# Mutations in a minibinder against a MobA/MobL family protein

The target was a MobA/MobL family protein from Sphingomonadaceae.

Target sequence: MKIKANAQTRMGKWTAPVPAGKKPLVMLDAGPEVGWGVLRRKLAKHTNDLRQYTHQKLTHGRGPDYLGDWQVDAMHCVFLPEQAPADLLDARRLVERYEADSFDAIKDLACVVKIAIPDPADVVKQWKRIRRFAEYQFVQRDMACIAILHQPWRSGVKADAHVHLIAPARELGRDGFGAFVRPFATDAGAAEIYTAWSNWR

Starting binder sequence: GMSKEEAEDVLQKIKDVVGDDNDEVIDSLMDAVENGTPAEEEDLEILKEIVERLEEFGPDPDLSAAAKRLVAALLSN

All structures and binding effects described here are computed predictions, not experimental measurements.

## Asparagine 22 to histidine, glutamate 45 to aspartate

In the starting binder, the first reference, Asn22 hydrogen-bonded to the backbone of target Met27, and Glu45 rested against target Ala44. With both mutated, affinity was estimated to be lower, and the design was dropped. The binder could not be placed reliably, leaving the cause unclear.

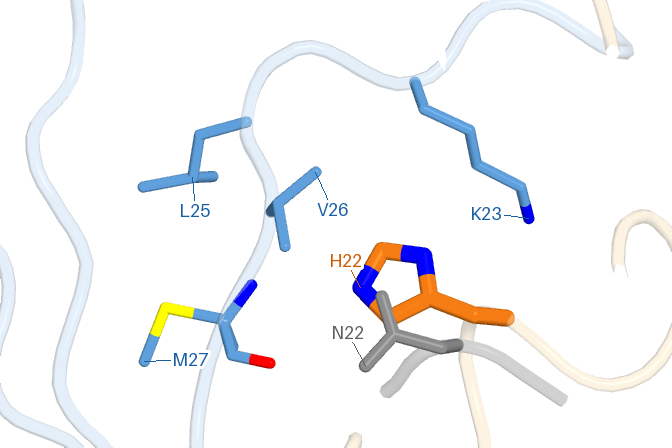
Asparagine 22 to histidine near target Leu25, Val26 and Met27, with the old side chain gray, the new one orange and the target blue. Only one of the repeated predictions is pictured each time, with dashes for its possible hydrogen bonds; the text follows the consensus of the predictions, so the two can differ.

## Phenylalanine 57 to methionine

Binder Phe57, in helix 3, packed against target Ala190. For this binder, methionine was predicted to help binding, and the design became the reference. Met57 reached target Leu28 and Asp187 as well as Ala190, suggesting that a flexible chain fitted this surface better than a rigid ring.

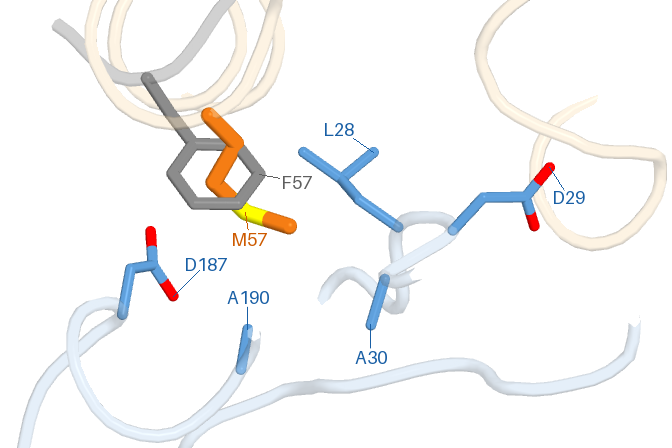
Phenylalanine 57 to methionine beside target Leu28, Asp187 and Ala190.

## Valine 18 to histidine, methionine 57 to leucine

The binder's loop residue Val18 and its newly acquired Met57 both touched target Leu28. The model suggested that replacing them hindered recognition, and the reference was retained. No dependable pose emerged. A polar ring or a shorter, branched chain may have covered the hydrophobic Leu28 less well.

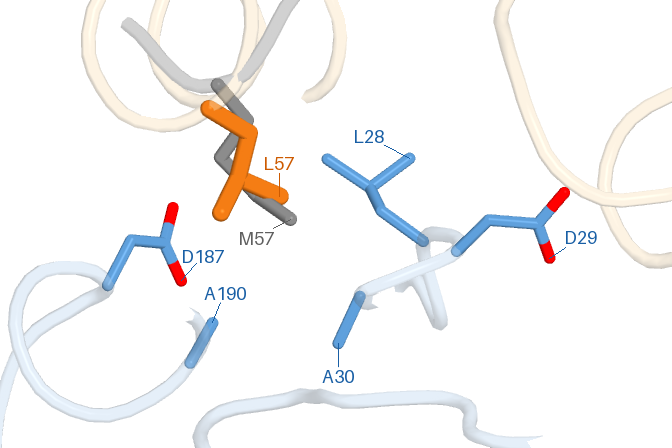
Methionine 57 to leucine beside target Leu28, Asp187 and Ala190.

## Glutamate 49 to arginine, glutamate 56 to serine

Binder Glu49 lay against target Val26 and Leu43, while binder Glu56 sat near the like-charged target Asp187. Together, the mutations amounted to a large predicted loss for binding and were discarded. The binding geometry was uncertain, but Arg49 may have been repelled by the nearby target Arg40.

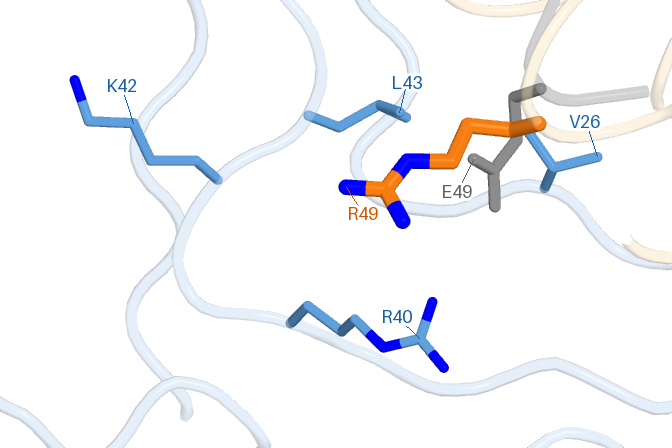
Glutamate 49 to arginine near target Val26, Arg40 and Leu43.

## Isoleucine 46 to threonine, methionine 57 to phenylalanine

Binder Ile46 contacted target Lys23, Val26 and Leu43, and Met57 spanned target Leu28, Asp187 and Ala190. According to the prediction, this design bound far worse than the reference, which stayed. Its pose was unresolved. Restoring phenylalanine undid an earlier gain, and the smaller, polar threonine probably weakened hydrophobic packing further.

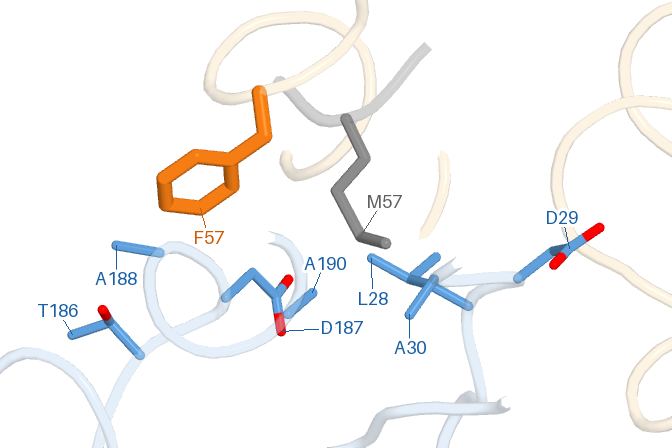
Methionine 57 to phenylalanine near target Leu28, Asp187 and Ala190.

## Glutamate 42 to methionine, glutamate 49 to glutamine

Binder Glu42 formed a salt bridge with target Lys22, and Glu49 packed against target Val26 and Leu43. The expected effect on affinity was strongly detrimental, so neither mutation was kept. No trustworthy complex was obtained, though removing two negative charges plausibly reduced attraction to this basic region.

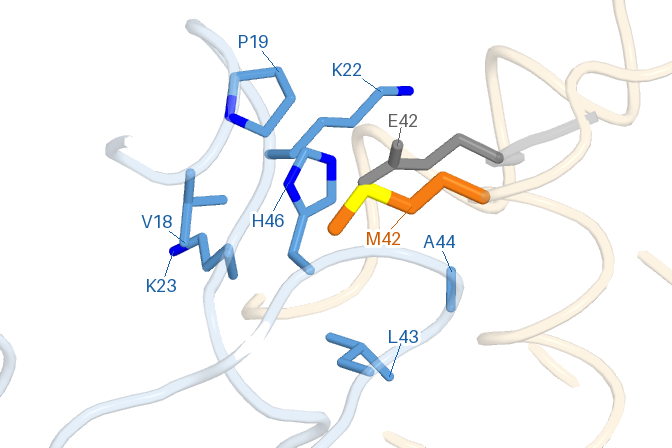
Glutamate 42 to methionine near target Lys22, Lys23 and Ala44.

## Arginine 53 to glutamine, glutamate 56 to arginine

Binder Arg53 hydrogen-bonded to the backbone of target Val26 and Trp36 and paired with target Asp187, whose negative charge lay close to binder Glu56. The double mutant's affinity was estimated to be higher, making it the reference.

Gln53 preserved both backbone bonds, while Arg56 took over the salt bridge, despite approaching target Arg40. Binder Glu49 now paired with that arginine, and binder Val17 and Gly19 gained backbone bonds to target Asp29 and Met27. Turning repulsion into attraction at position 56 probably helped, although the two mutations were not separated here.

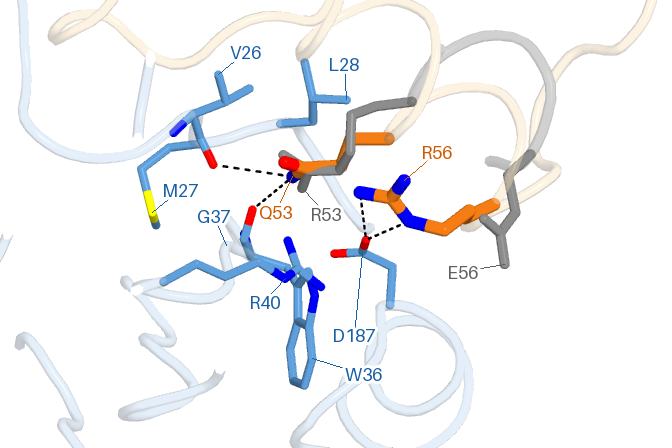
Arginine 53 to glutamine and glutamate 56 to arginine near target Val26, Trp36, Arg40 and Asp187.

## Aspartate 21 to serine, arginine 56 to methionine

Binder Asp21 grazed target Lys23 and Lys114, and Arg56 paired with target Asp187. These mutations were predicted to hinder binding severely and were rejected. The model settled on no clear pose, but losing two complementary charges offered a likely explanation.

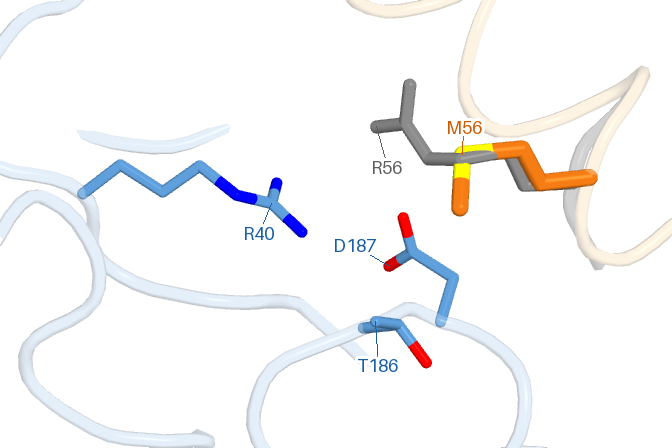
Arginine 56 to methionine, overlaid on the earlier design's pose, near target Arg40 and Asp187.

## Glutamate 41 to glutamine, aspartate 43 to tyrosine

Binder Glu41 only brushed target Lys45, and Asp43 had no persistent contact. The model suggested that the mutations greatly impaired recognition, so the reference stood. The pose was indeterminate, and such sparse original contacts did not explain the loss. Longer-range attraction to the target's lysines may have mattered.

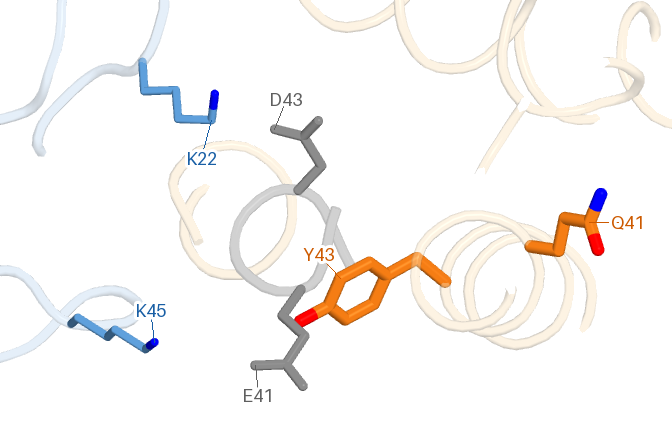
Aspartate 43 to tyrosine and glutamate 41 to glutamine, overlaid on the earlier design's pose, near target Lys22 and Lys45.

## Glutamate 42 to aspartate, aspartate 43 to glutamate

Binder Glu42 now rested on target Ala44, while Asp43 had no regular partner. Swapping them was a predicted loss for binding and was not adopted. Asp42 gained a salt bridge to target Lys22, but the backbone bonds from binder Val17 and Gly19 disappeared, perhaps outweighing that gain.

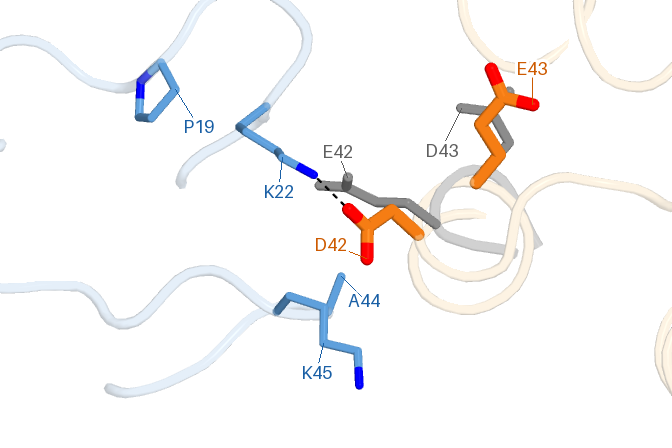
Glutamate 42 to aspartate and aspartate 43 to glutamate near target Lys22, Ala44 and Lys45.

## Valine 18 to leucine, arginine 56 to tyrosine

Binder Val18 packed against target Leu28, and Arg56 bridged to target Asp187. According to the prediction, the mutant bound far worse, and it was set aside. No reliable structure resulted. Tyrosine could not supply the positive charge, and leucine may also have crowded the loop.

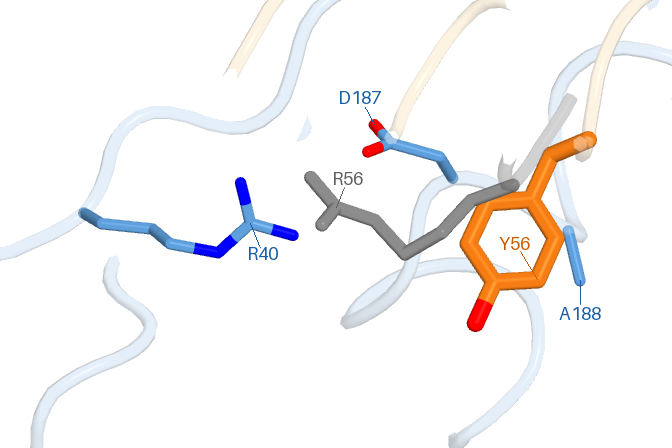
Arginine 56 to tyrosine near target Arg40 and Asp187.

## Valine 17 to lysine, glycine 19 to glutamine

Binder Val17 and Gly19 made backbone-to-backbone hydrogen bonds with target Asp29 and Met27, respectively. The expected effect of the mutations on affinity was strongly beneficial, and this design became the reference.

Both bonds survived. Gln19 added packing against target Met27 and a hydrogen bond to Asp29, while binder Asp20 gained a salt bridge to target Lys114. Glutamine probably reinforced the pairing along this target strand, and Lys17 may have complemented the acidic Asp29, but neither was tested alone.

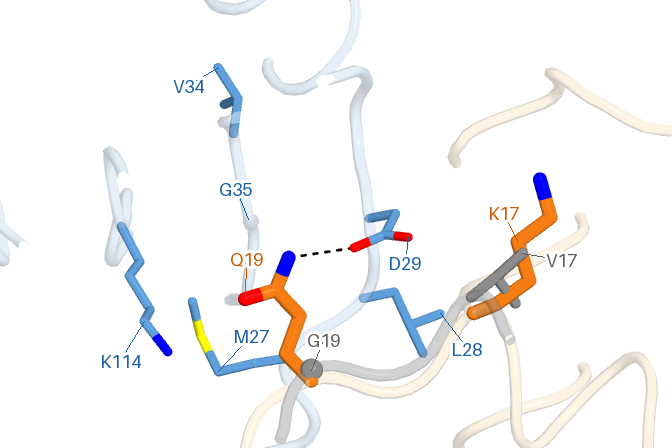
Glycine 19 to glutamine and valine 17 to lysine near target Met27, Asp29 and Lys114.

## Glutamate 24 to aspartate, valine 51 to alanine

Binder Glu24, in helix 2, skimmed target Gly21, and Val51 made no lasting target contact. The mutant's affinity was estimated to be higher, and both mutations were carried forward. Asp24 formed a salt bridge with target Lys23, against which binder Val25 now packed. The shorter acid may have positioned its charge better, although Ala51 could have contributed indirectly.

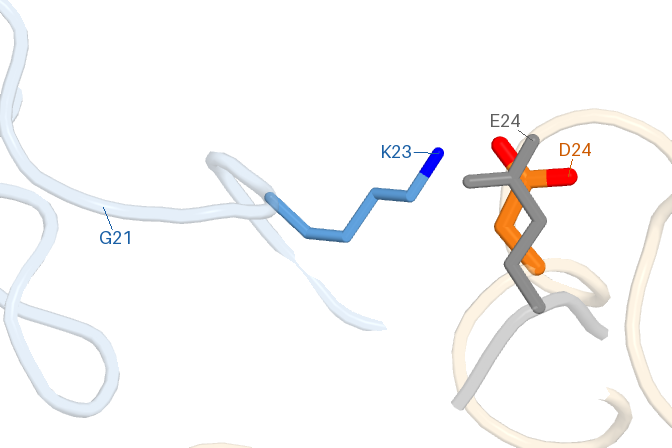
Glutamate 24 to aspartate near target Gly21 and Lys23.

## Aspartate 21 to glutamate, alanine 67 to serine

Binder Asp21 made a backbone hydrogen bond with target Lys23, whereas Ala67 had no stable target contact. For this binder, the pair was predicted to be roughly neutral, leaving the reference unchanged. Glu21 reached target Lys114 with a salt bridge, but binder Val25 lost its packing, so the effects may have cancelled.

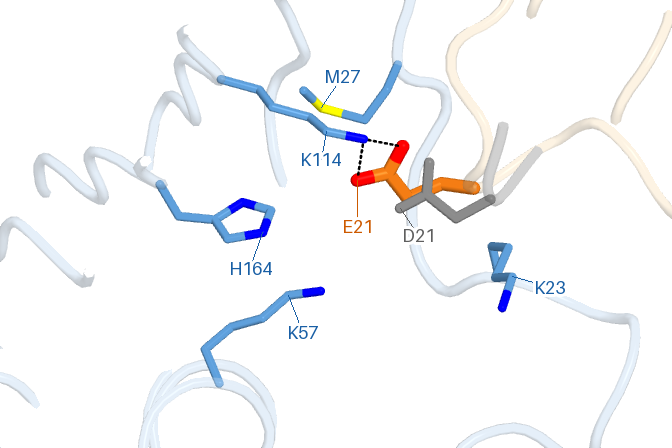
Aspartate 21 to glutamate near target Lys23, Met27 and Lys114.

## Asparagine 22 to leucine, aspartate 23 to tyrosine

Binder Asn22 hydrogen-bonded to the backbone of target Leu25 and Met27, while Asp23 had no consistent partner. The model suggested little effect on recognition, and the reference was kept. Leu22 packed against target Lys23 and Val26, apparently compensating for the lost hydrogen bonds. Tyr23 found no steady contact.

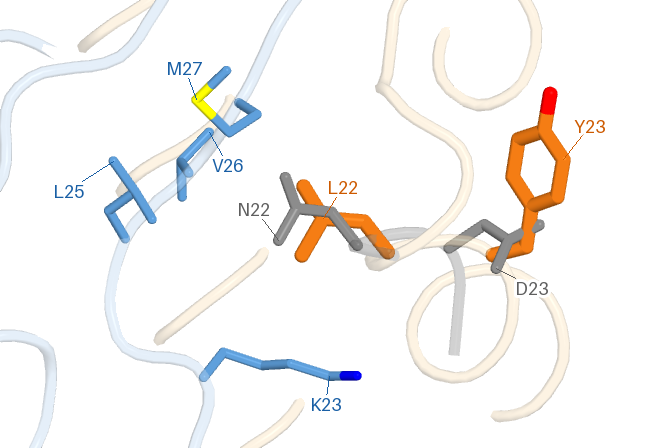
Asparagine 22 to leucine and aspartate 23 to tyrosine near target Lys23, Leu25, Val26 and Met27.

## Isoleucine 50 to valine, arginine 56 to tyrosine

Binder Ile50 touched target Val26, and Arg56 paired with target Asp187. The mutations brought a large predicted loss for binding and were discarded. Both new residues still touched those partners, but the salt bridge vanished, as did the bond from binder Gln53 to target Trp36. Every design that removed Arg56 fared much worse, suggesting that its charge mattered, though each carried another mutation.

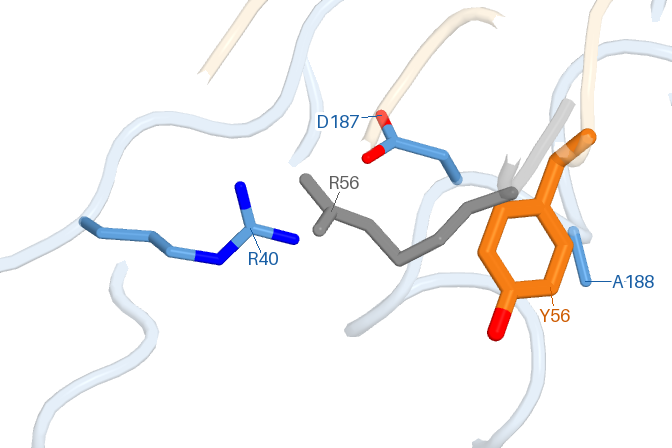
Arginine 56 to tyrosine beside target Arg40 and Asp187.

## Glutamine 53 to arginine

Binder Gln53 bonded to the backbone of target Val26 and Trp36 and packed against Val26, Leu28 and Asp187. According to the prediction, restoring arginine made binding far worse, so glutamine stayed.

Arg53 kept the hydrogen bonds and added a salt bridge to target Asp187. However, binder Glu49 lost target Val26 and Arg40, and binder Leu54 lost target Leu28. With binder Arg56 already present, another bulky positive residue probably disturbed its neighbours.

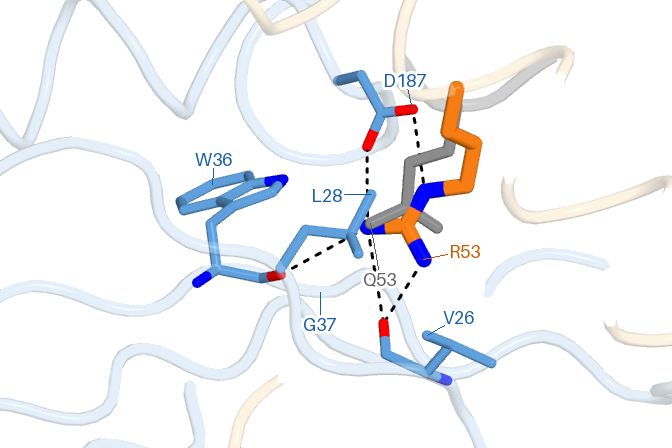
Glutamine 53 to arginine near target Val26, Leu28, Trp36 and Asp187.

## What the predictions favored

The best design carried Lys17, Gln19, Asp24, Ala51, Gln53, Arg56 and Met57. It was predicted to bind far better than the starting binder, with a confidently modelled interface.

Final binder sequence: GMSKEEAEDVLQKIKDKVQDDNDDVIDSLMDAVENGTPAEEEDLEILKEIAEQLERMGPDPDLSAAAKRLVAALLSN

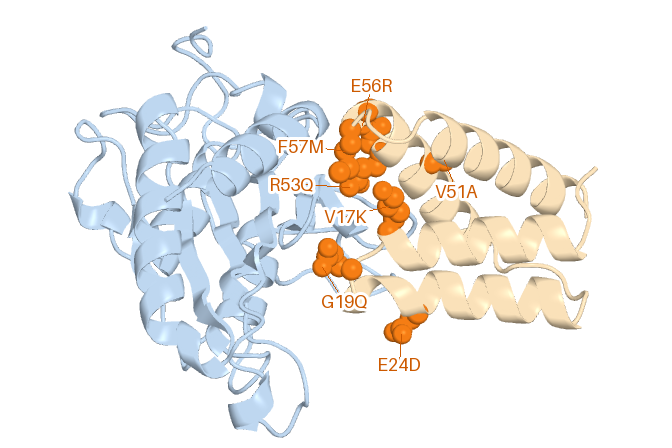
The final complex, with the target pale blue, the binder pale orange and side chains that differ from the start as orange spheres.

The predictions favored a binder built around the target strand from Leu25 to Ala30. Binder Lys17 and Gln19 paired with its backbone, while Val18, Ile50, Leu54 and the flexible Met57 covered target Val26 and Leu28. Binder Ile46 packed against target Leu43, and position 22 accepted either hydrogen bonding or hydrophobic packing.

Charge was best placed selectively: an acid at binder position 24 for target Lys23, glutamate at 49 for target Arg40, and arginine at 56 for target Asp187, with neutral glutamine at 53 bonding to the target backbone.

The predictions argued against phenylalanine at binder position 57 and arginines at both 53 and 56. Less certainly, since the mutations came in pairs, they disfavored replacing Val18, Ile46 or Arg56, or removing the acids at 41 to 43 and 49. An added salt bridge was no guarantee of improvement when backbone bonds or packing were lost elsewhere.